How an antibody meets a bacterial N-acetyltransferase domain, one trial at a time

The target is an N-acetyltransferase domain-containing protein from bacteria, and enzymes of this family typically move an acetyl group from acetyl-CoA onto another molecule. The binder is an antibody Fv with a heavy chain, HC, and a light chain, LC. No experiment stands behind what follows: the structures and the effects on binding are all computed, not measured.

Target: MEHAIAHQTDKSRYVLTVDGTEAGACYYVDAGDTREFNHTVIKDAFRGQGLSAPLIKAALDDARGVGKQVIASCSAVAHFIEKNPEYRDLLRPEGI
Starting design: VH: EVQLVQSGAEVKKPGESLKISCQAFGYDFLYDPLEWIRQMPGQGLEWIGLIFPHNSRTNYNENFKGQATLSADKSSSTAYLQWSSLKASDTAMYFCARLEISVVKKRLTYYWGQGTMVTVSS VL: DVVMTQTPLSLPVTPGEPASISCTSGQSLLSSRGKNYLHWYLQKPGQSPKLLIYKASNRASGVPDRFSGSGSGTDFTLKISRVEAEDVGVYFCSQRLSWPPTFGQGTKLEIK

Backbone model:
């Protein structure tokens, strides 16, 4: 199983593909230096395979690389950060 | 039980340097930011800066850049504040504080150390 | 730096009476996401400050419901519905929207 993640800046999302098929996306809204992740979806055919983790990881790694502070309003992203606390330095302290 | 234990009071002369410590207990030291705030006699509080211990990222109050240096020792769960070339006006109670963030529950909590009194006088 | 101004600076209160403290920010603390990045702290005599209210109106864990915060933008109020003896100390407001975080000069609450 080969998955890939692409940043579609024009649609404000990160897209997960599995063997070339779109499997999910992580959406955001930017405001200045802040990126708010507000919606994450994994398509039904791909659920239960742990695929949201690599998608969210890639989104957070990219946000770090471009200097964005993160608001995790989406429950999937918030849960990911809870499980992977090395990403807590991206949070605005009050970005909850 | 979360606890921040700071090193003892210090008496210094102008021009000397300072290194004080803040040892963390009861939480995962690496991943919450640890902040330093000082309180001058009869005056309000001044934020000095913060550090994320796991990667040593820091943010400083611009007013204290070049004077304050923050560091952390992961193995001992200890944060340090260093201050170069002390002045009498740096006399203050220095606090470390841990910001606890519950991302899922959307809550904030602060835990403060007991403070380290630093007196700078000739 | 964002200037935070508290009034009054000294607040003598008879136990059981209400108390009110005002905090004014030199610029709006309302974020683009609709949150006010204004916090209140209490420093009891001989102790470190403790978080009392965060984001203008949310009580921190363990804080009695006689404490409430209100306001938005530049003007904020902390209210104590009935002051108790253990409420004595210095109250600080603080903003954390604009870096560095800044604090008001403090309001000393005393029992008269």
């Amino acid at each position: 199983m080969e998955h890939a993640i692409a940043h579609q800046t024009d649609k404000s999302r990160y897209v997960l593909t599995v063997d070339g098929t779109e499997a999910g996306a992580c959406y955001y809204v930017d405001a200045g230096d802040t990126r708010e992740f507000n919606h994450t979806v994994i398509k039904d055919a791909f659920r239960g395979q742990g695929l949201s983790a690599p998608l969210i990881k890639a989104a957070l790694d990219d946000a770090r690389g471009v200097g964005k502070q993160v608001i995790a309003s989406c429950s999937a992203v918030a849960h990911f950060i809870e499980k992977n606390p090395e990403y807590r330095d991206l949070l605005r302290p009050e970005g909850i | 039980e979360v606890q921040l234990v700071q090193s003892g009071a210090e008496v210094k002369k102008p021009g000397e340097s300072l290194k004080i410590s803040c040892q963390a207990f009861g939480y995962d030291f690496l991943y919450d930011p640890l902040e330093w705030i000082r309180q001058m006699p009869g005056q309000g509080l001044e934020w000095i800066g913060l550090i994320f211990p796991h990667n040593s990222r820091t943010n400083y109050n611009e007013n204290f850049k070049g004077q304050a240096t923050l560091s952390a020792d992961k193995s001992s769960s200890t944060a340090y504040l260093q201050w170069s070339s002390l002045k009498a006006s740096d006399t203050a109670m220095y606090f470390c504080a841990r910001l606890e963030i519950s991302v899922v529950k959307k809550r904030l909590t602060y835990y403060w150390g007991q403070g380290t009194m630093v007196t700078v006088s000739s | 730096d964002v200037v935070m101004t508290q009034t009054p600076l000294s607040l003598p209160v008879t136990p059981g009476e209400p108390a009110s403290i005002s905090c004014t920010s030199g610029q709006s603390l309302l974020s683009s996401r609709g949150k006010n990045y204004l916090h209140w702290y209490l420093q009891k005599p001989g102790q470190s400050p403790k978080l009392l209210i965060y984001k203008a109106s949310n009580r921190a864990s363990g804080v009695p419901d006689r404490f409430s915060g209100s306001g938005s933008g530049t003007d904020f109020t902390l209210k104590i519905s009935r002051v108790e003896a253990e409420d004595v100390g210095v109250y600080f407001c603080s903003q954390r929207l604009s870096w560095p975080p800044t604090f008001g000069q403090g309001t000393k609450l005393e029992i008269k």

Residues are numbered sequentially along each chain as shown; those marked HC or LC are the binder's, and the rest are the target's.

How does the starting design sit? In the model, the first two HC loops cover the target's P85 to D89 stretch, where HC D32 forms a salt bridge with R88 and HC R57 another with D89. The long third HC loop reaches A72, A78, E82 and the tail from P93 to I96. The LC borders E36 and E94, with LC R33 and LC R96 pairing with those acids. The starting design is the first current lead, and each trial is compared with the lead of its moment.

1. What does a residue do if it touches nothing? LC S98, in the third LC loop, has no steady target contact, and the mutation is S98G. The predicted effect is neutral, so the lead stays. G98 makes no steady contact either, though nearby LC W99 loses its packing on P93. Removing a small side chain that meets nothing plausibly changes little.

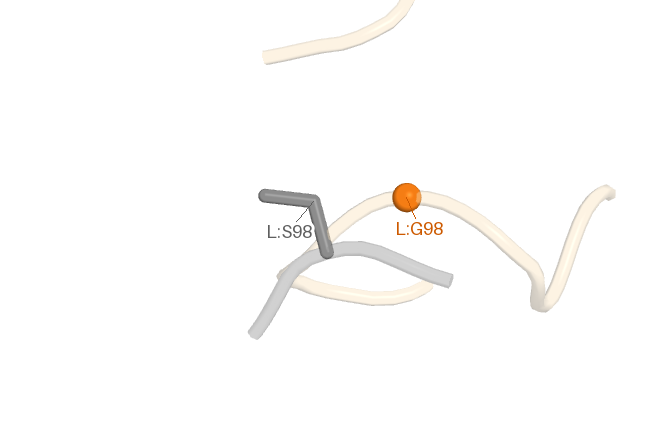
LC S98G, with the old side chain in gray and the new one in orange; no target residue, which would be blue, is close enough to be drawn. Each close-up shows one of several predicted models, with close polar atoms joined by dashes; the text follows the consensus of the predictions, so the two can differ.

2. Can an aromatic ring stand in for a charged chain? LC K55, in the second LC loop, hydrogen-bonds to the backbone of I96, and the mutation is K55Y. Again the predicted effect is neutral, and the lead is unchanged. Y55 hydrogen-bonds to the backbone of E94 instead and packs against that residue. Tyrosine is both polar and aromatic, so one set of contacts probably replaces the other.

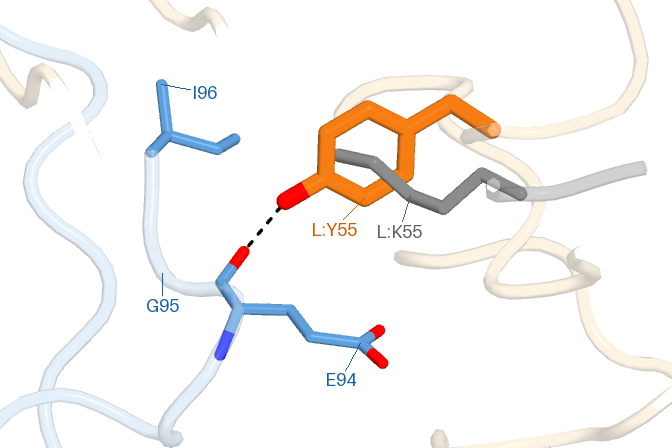
LC K55Y beside target residues E94, G95 and I96.

3. What if both chains lose a large side chain at once? HC Y31 packs on P85 and E86, while LC R33 packs on E36 and I71 and forms a salt bridge with E36. The mutations are HC Y31V + LC R33S. The predicted effect is negative, and neither is kept. The model finds no placement it trusts, so there are no new contacts to read. Lost bulk and lost charge may both matter, but the pair cannot be separated here.

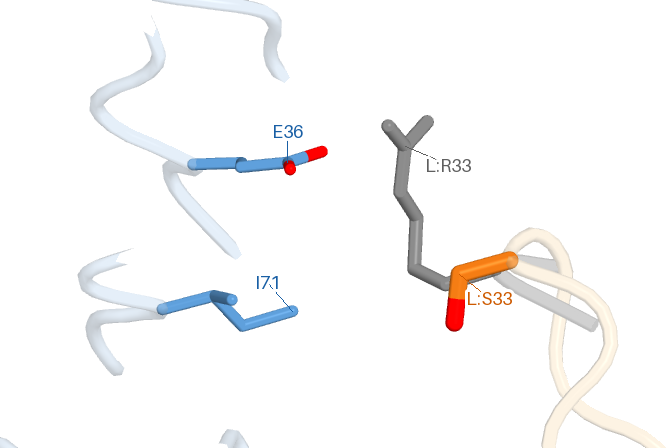
LC R33S laid onto the earlier design's pose, with target residues E36 and I71.

4. Does LC R33 need its charge? It still pairs with E36 in the current lead, and the mutation R33M removes the charge but keeps a long side chain. Neutral is the predicted effect, and the lead holds. M33 packs on E36, N38 and S73. Its length probably lets packing make up for the missing salt bridge.

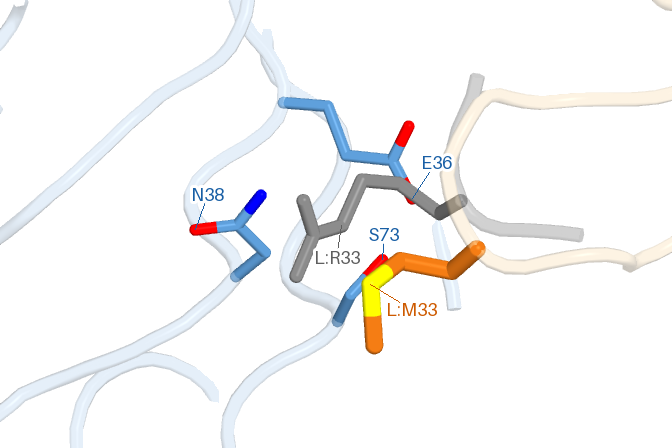
LC R33M with the old binder laid onto the new pose, beside target residues E36, N38 and S73.

5. How much does a ring matter next to E94? LC Y37, in the first LC loop, packs on that residue, and the mutation is Y37L. The predicted effect is neutral, so Y37 stays. L37 still packs on E94, LC R33 gains packing on S73, and HC V104 loses its packing on A78. Leucine is bulky enough, it seems, to fill much of the same space.

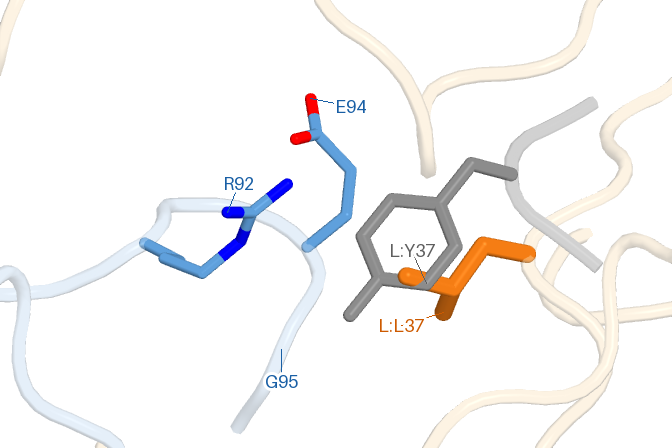
LC Y37L near target residues R92, E94 and G95.

6. Is a positive charge useful at the rim of the third HC loop? HC R107 only grazes I96, and the mutation is R107N. No predicted effect shows in either direction, and the lead remains. N107 grazes I96 in the same way. A side chain with so little contact probably has little to lose.

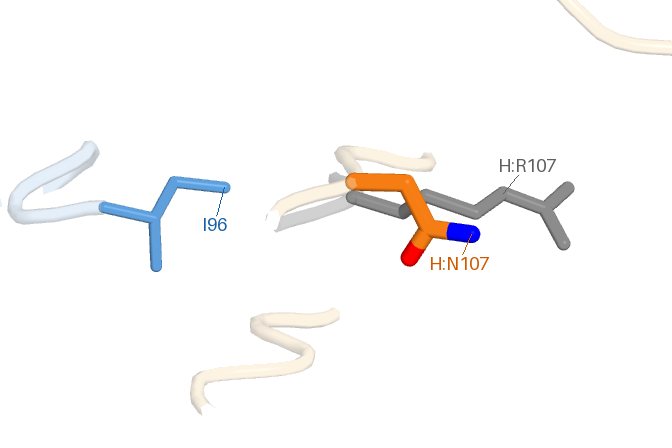
HC R107N beside target residue I96.

7. What can two mutations do within that same loop? HC S102 lies near I96 with little contact, while HC K106 hydrogen-bonds to the backbone of A72 and packs on I96. The mutations are HC S102K + K106R. The predicted effect is positive, and both carry forward into a new current lead. R106 now hydrogen-bonds to the backbone of both A72 and S73, K102 comes near E82, and the backbone of HC V104 bonds to E82, though HC I101 loses its backbone bond to R88. Arginine offers more hydrogen-bonding groups than lysine, which may help, but the pair shares the credit.

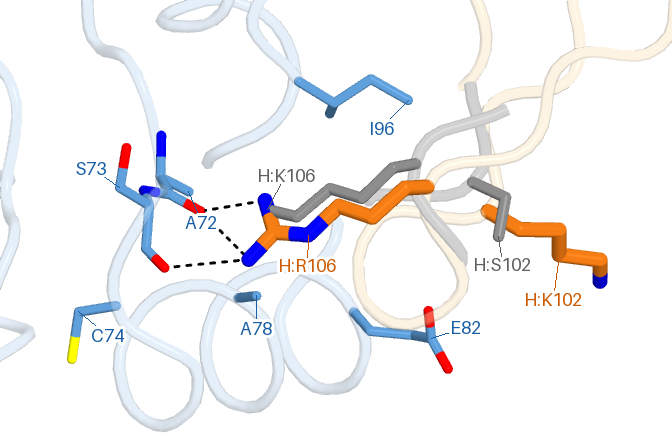
HC S102K and K106R among target residues A72, S73, C74, A78, E82 and I96.

8. What happens when a greasy residue and a charged one both turn polar and neutral? HC V103 packs on A78 and I96 and bonds through its backbone to E82; LC R96 packs on E94 and forms a salt bridge with it. The mutations are HC V103Q + LC R96N. The predicted effect is strongly negative, and the lead stands. No trustworthy placement emerges, so new contacts cannot be described. Burying a polar group or losing the charge beside E94 could be to blame, and this trial cannot say which.

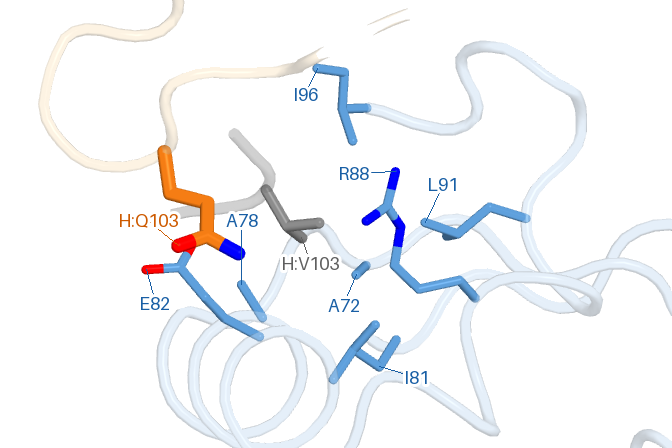
HC V103Q laid onto the earlier design's pose, with target residues A72, A78, I81, E82, R88, L91 and I96.

9. Would a larger ring and a return to lysine suit the third HC loop? HC L99 packs on P93, and HC R106 holds the backbone of A72 and S73 and packs on I96. The mutations are HC L99F + R106K. The predicted effect is negative, so L99 and R106 remain. F99 still packs on P93, but K106 has no steady contact. The missing arginine contacts are the likelier reason, though the two mutations are not separated.

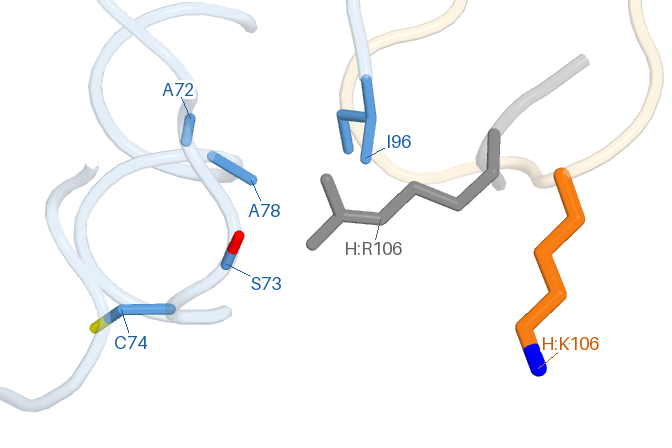
HC R106K beside target residues A72, S73, C74, A78 and I96.

10. Can a polar side chain replace a greasy one in the middle of this loop? HC I101 packs on I96, and the mutation is I101N. The predicted effect is negative, and I101 is kept. N101 hydrogen-bonds to the backbone of R88 and packs on L91, yet HC V103 and V104 lose their backbone bonds to E82. The new polar contact probably does not repay the greasy packing and the neighboring bonds.

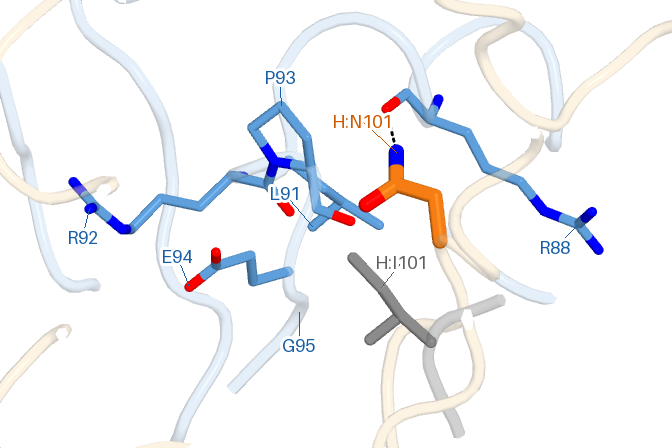
HC I101N with the old binder laid onto the new pose, near target residues R88, L91, R92, P93, E94 and G95.

11. What would an acid do in place of HC Y31? That tyrosine, in the first HC loop, packs on P85 and E86, and the mutation is Y31E. The predicted effect is positive, and Y31E joins the current lead. The backbone of E31 bonds to R88, LC Y37 gains a hydrogen bond to the backbone of G95, and LC H39 loses its bond to E94. A negative charge near the positive R88 is a plausible reason.

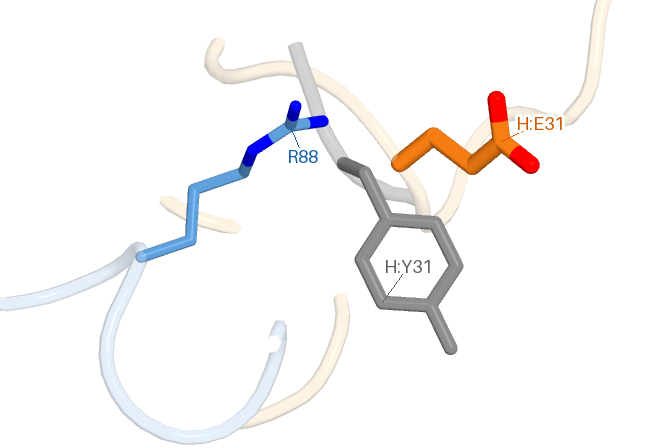
HC Y31E with the old binder laid onto the new pose, beside target residue R88.

12. Does a lysine matter when it has no steady partner on the target? HC K105, in the third HC loop, is such a residue, and the mutation is K105S. The predicted effect is strongly negative, and K105 stays. The model has no confident placement for the variant. The contacts do not explain this result.

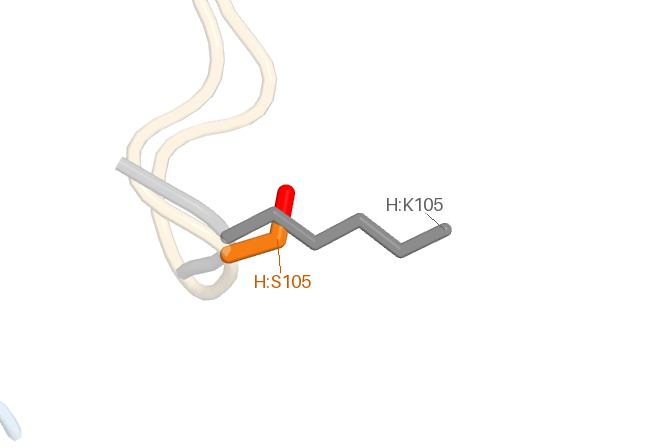
HC K105S, where no target residue is close enough to be drawn.

13. Can aromatic bulk replace charge beside D89? HC R57, in the second HC loop, packs on D89 and forms a salt bridge with it, although the target's like-charged R64 is close. The mutation is R57W. The predicted effect is negative, and the arginine is retained. W57 still packs on D89, but tryptophan has no charge to pair with the acid, which is the likely cost.

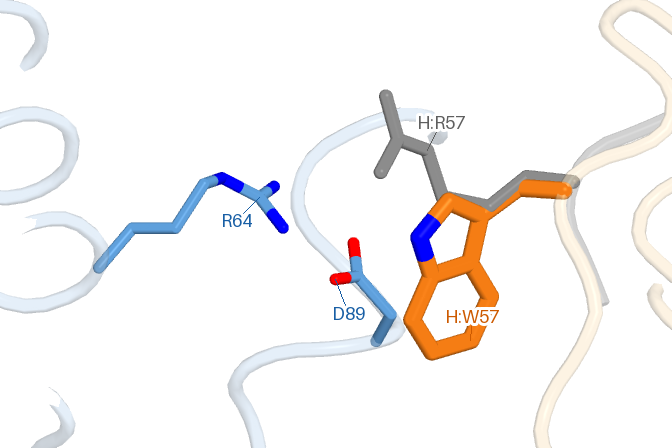
HC R57W with the old binder laid onto the new pose, beside target residues R64 and D89.

14. Does the same tryptophan fare differently alongside a smaller LC residue? HC R57 is still paired with D89, and LC S98 now just grazes E94. The mutations are HC R57W + LC S98G. The predicted effect is strongly negative, a larger drop than R57W gives alone, and the lead is unchanged. W57 packs on D89 and G98 has no steady contact, while LC W99 gains packing on Q69. The lost charge remains a likely part of the cause; the contacts do not explain the extra drop.

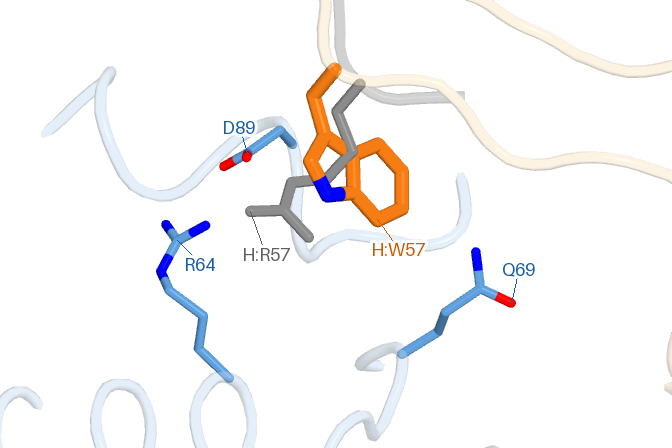
HC R57W near target residues R64, Q69 and D89.

15. And what if LC S98G accompanies the serine at HC 105? HC K105 has no steady contact and LC S98 grazes E94; the mutations are HC K105S + LC S98G. The predicted effect is negative, though less so than for K105S alone, and neither is adopted. S105 touches nothing steadily, G98 bonds to R92 through its backbone, and HC V104 loses its contacts with H79 and E82. Those lost contacts may contribute, but the role of K105 itself stays unexplained.

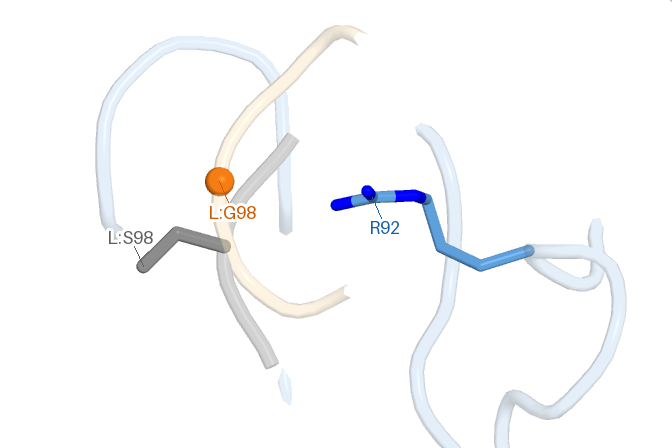
LC S98G beside target residue R92.

16. Can two small residues reshape the third LC loop? LC S98 grazes E94, and LC P100 has no steady contact. The mutations are LC S98G + P100S. The predicted effect is strongly positive, and both enter the new current lead. G98 lies near P93 and S100 still touches nothing steadily. Elsewhere HC E31 packs on P85, HC H54 on E86 and HC V103 on I81, while HC L99 loses P93. Smaller side chains may let the loop settle differently, but the contacts do not prove it, and P100S has not been tried alone.

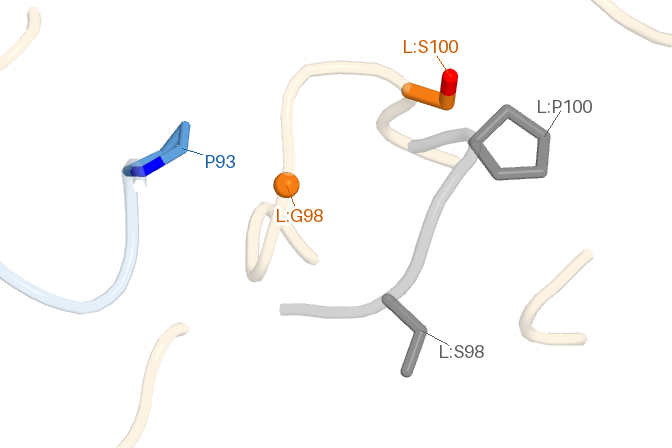
LC S98G and P100S with the old binder laid onto the new pose, beside target residue P93.

17. What if two polar anchors are both shortened? HC H54 hydrogen-bonds to the backbone of E86 and packs on E86 and D89, and LC R33 forms a salt bridge with E36. The mutations are HC H54N + LC R33N. The predicted effect is neutral, and the lead keeps its original residues. N54 only skims E86 and N33 comes near E94 and G95, but HC L108 gains packing on P93 and LC S31 a hydrogen bond to E94. These gains may offset the losses.

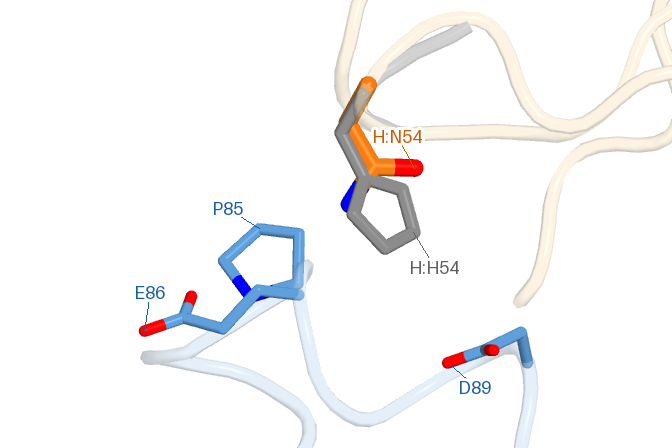
HC H54N near target residues P85, E86 and D89.

18. Does one more carbon matter in an acid, and does a positive charge suit LC 98? HC D32 forms a salt bridge with R88, and LC G98 only grazes P93. The mutations are HC D32E + LC G98K. The predicted effect is strongly negative, and neither is kept. E32 still pairs with R88, but the whole placement shifts, K98 lies near R92, and HC H54 loses E86. Like charges at K98 and R92 are a possible cause, though the pair leaves the blame open.

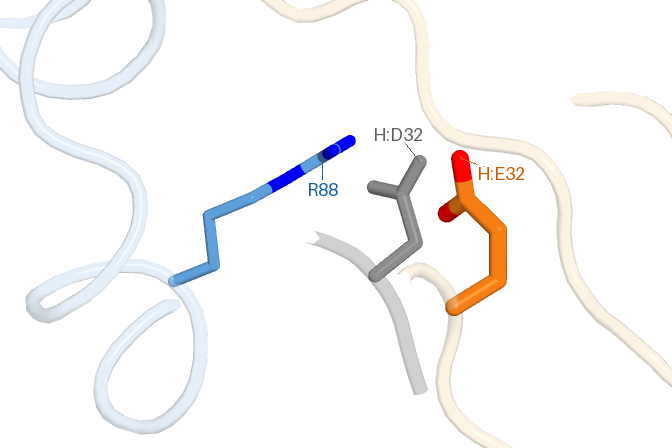
HC D32E beside target residue R88.

The best design overall is therefore the lead from trial 16, carrying HC Y31E + S102K + K106R and LC S98G + P100S. Against the starting design, its predicted effect is strongly positive.

Final design: VH: EVQLVQSGAEVKKPGESLKISCQAFGYDFLEDPLEWIRQMPGQGLEWIGLIFPHNSRTNYNENFKGQATLSADKSSSTAYLQWSSLKASDTAMYFCARLEIKVVKRRLTYYWGQGTMVTVSS VL: DVVMTQTPLSLPVTPGEPASISCTSGQSLLSSRGKNYLHWYLQKPGQSPKLLIYKASNRASGVPDRFSGSGSGTDFTLKISRVEAEDVGVYFCSQRLGWSPTFGQGTKLEIK

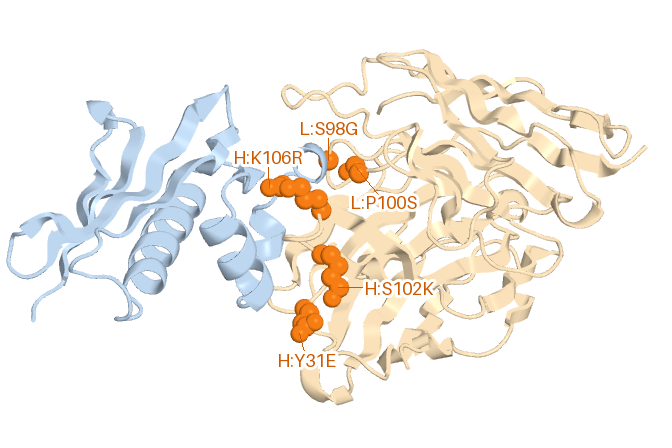
The whole final complex, with the target in pale blue, the binder in pale orange and the side chains that differ from the start as orange spheres.

So what does this target want from a binder? Around R88, the predictions favor acids in the first HC loop: glutamate at HC 31, and aspartate kept at HC 32, where glutamate was tried only alongside another mutation. Beside D89, they favor a positive charge at HC 57, because tryptophan packs there and still loses ground.

In the third HC loop, they favor a greasy residue at HC 101 and probably at HC 103, facing A78, I81 and L91. Arginine at HC 106, reaching the backbone of A72 and S73, looks better than lysine, though every comparison includes a second mutation. Lysine at HC 105 is worth keeping, for reasons the contacts do not show.

On the LC, the predictions favor the small pair G98 and S100 together; glycine at 98 does nothing clear alone. LC 33, 37 and 55 leave more freedom, since methionine, leucine and tyrosine respectively are each neutral there. What should be avoided? Polar swaps in the greasy middle of the third HC loop, loss of the charge facing D89 and, more tentatively, a positive charge at LC 98 near R92.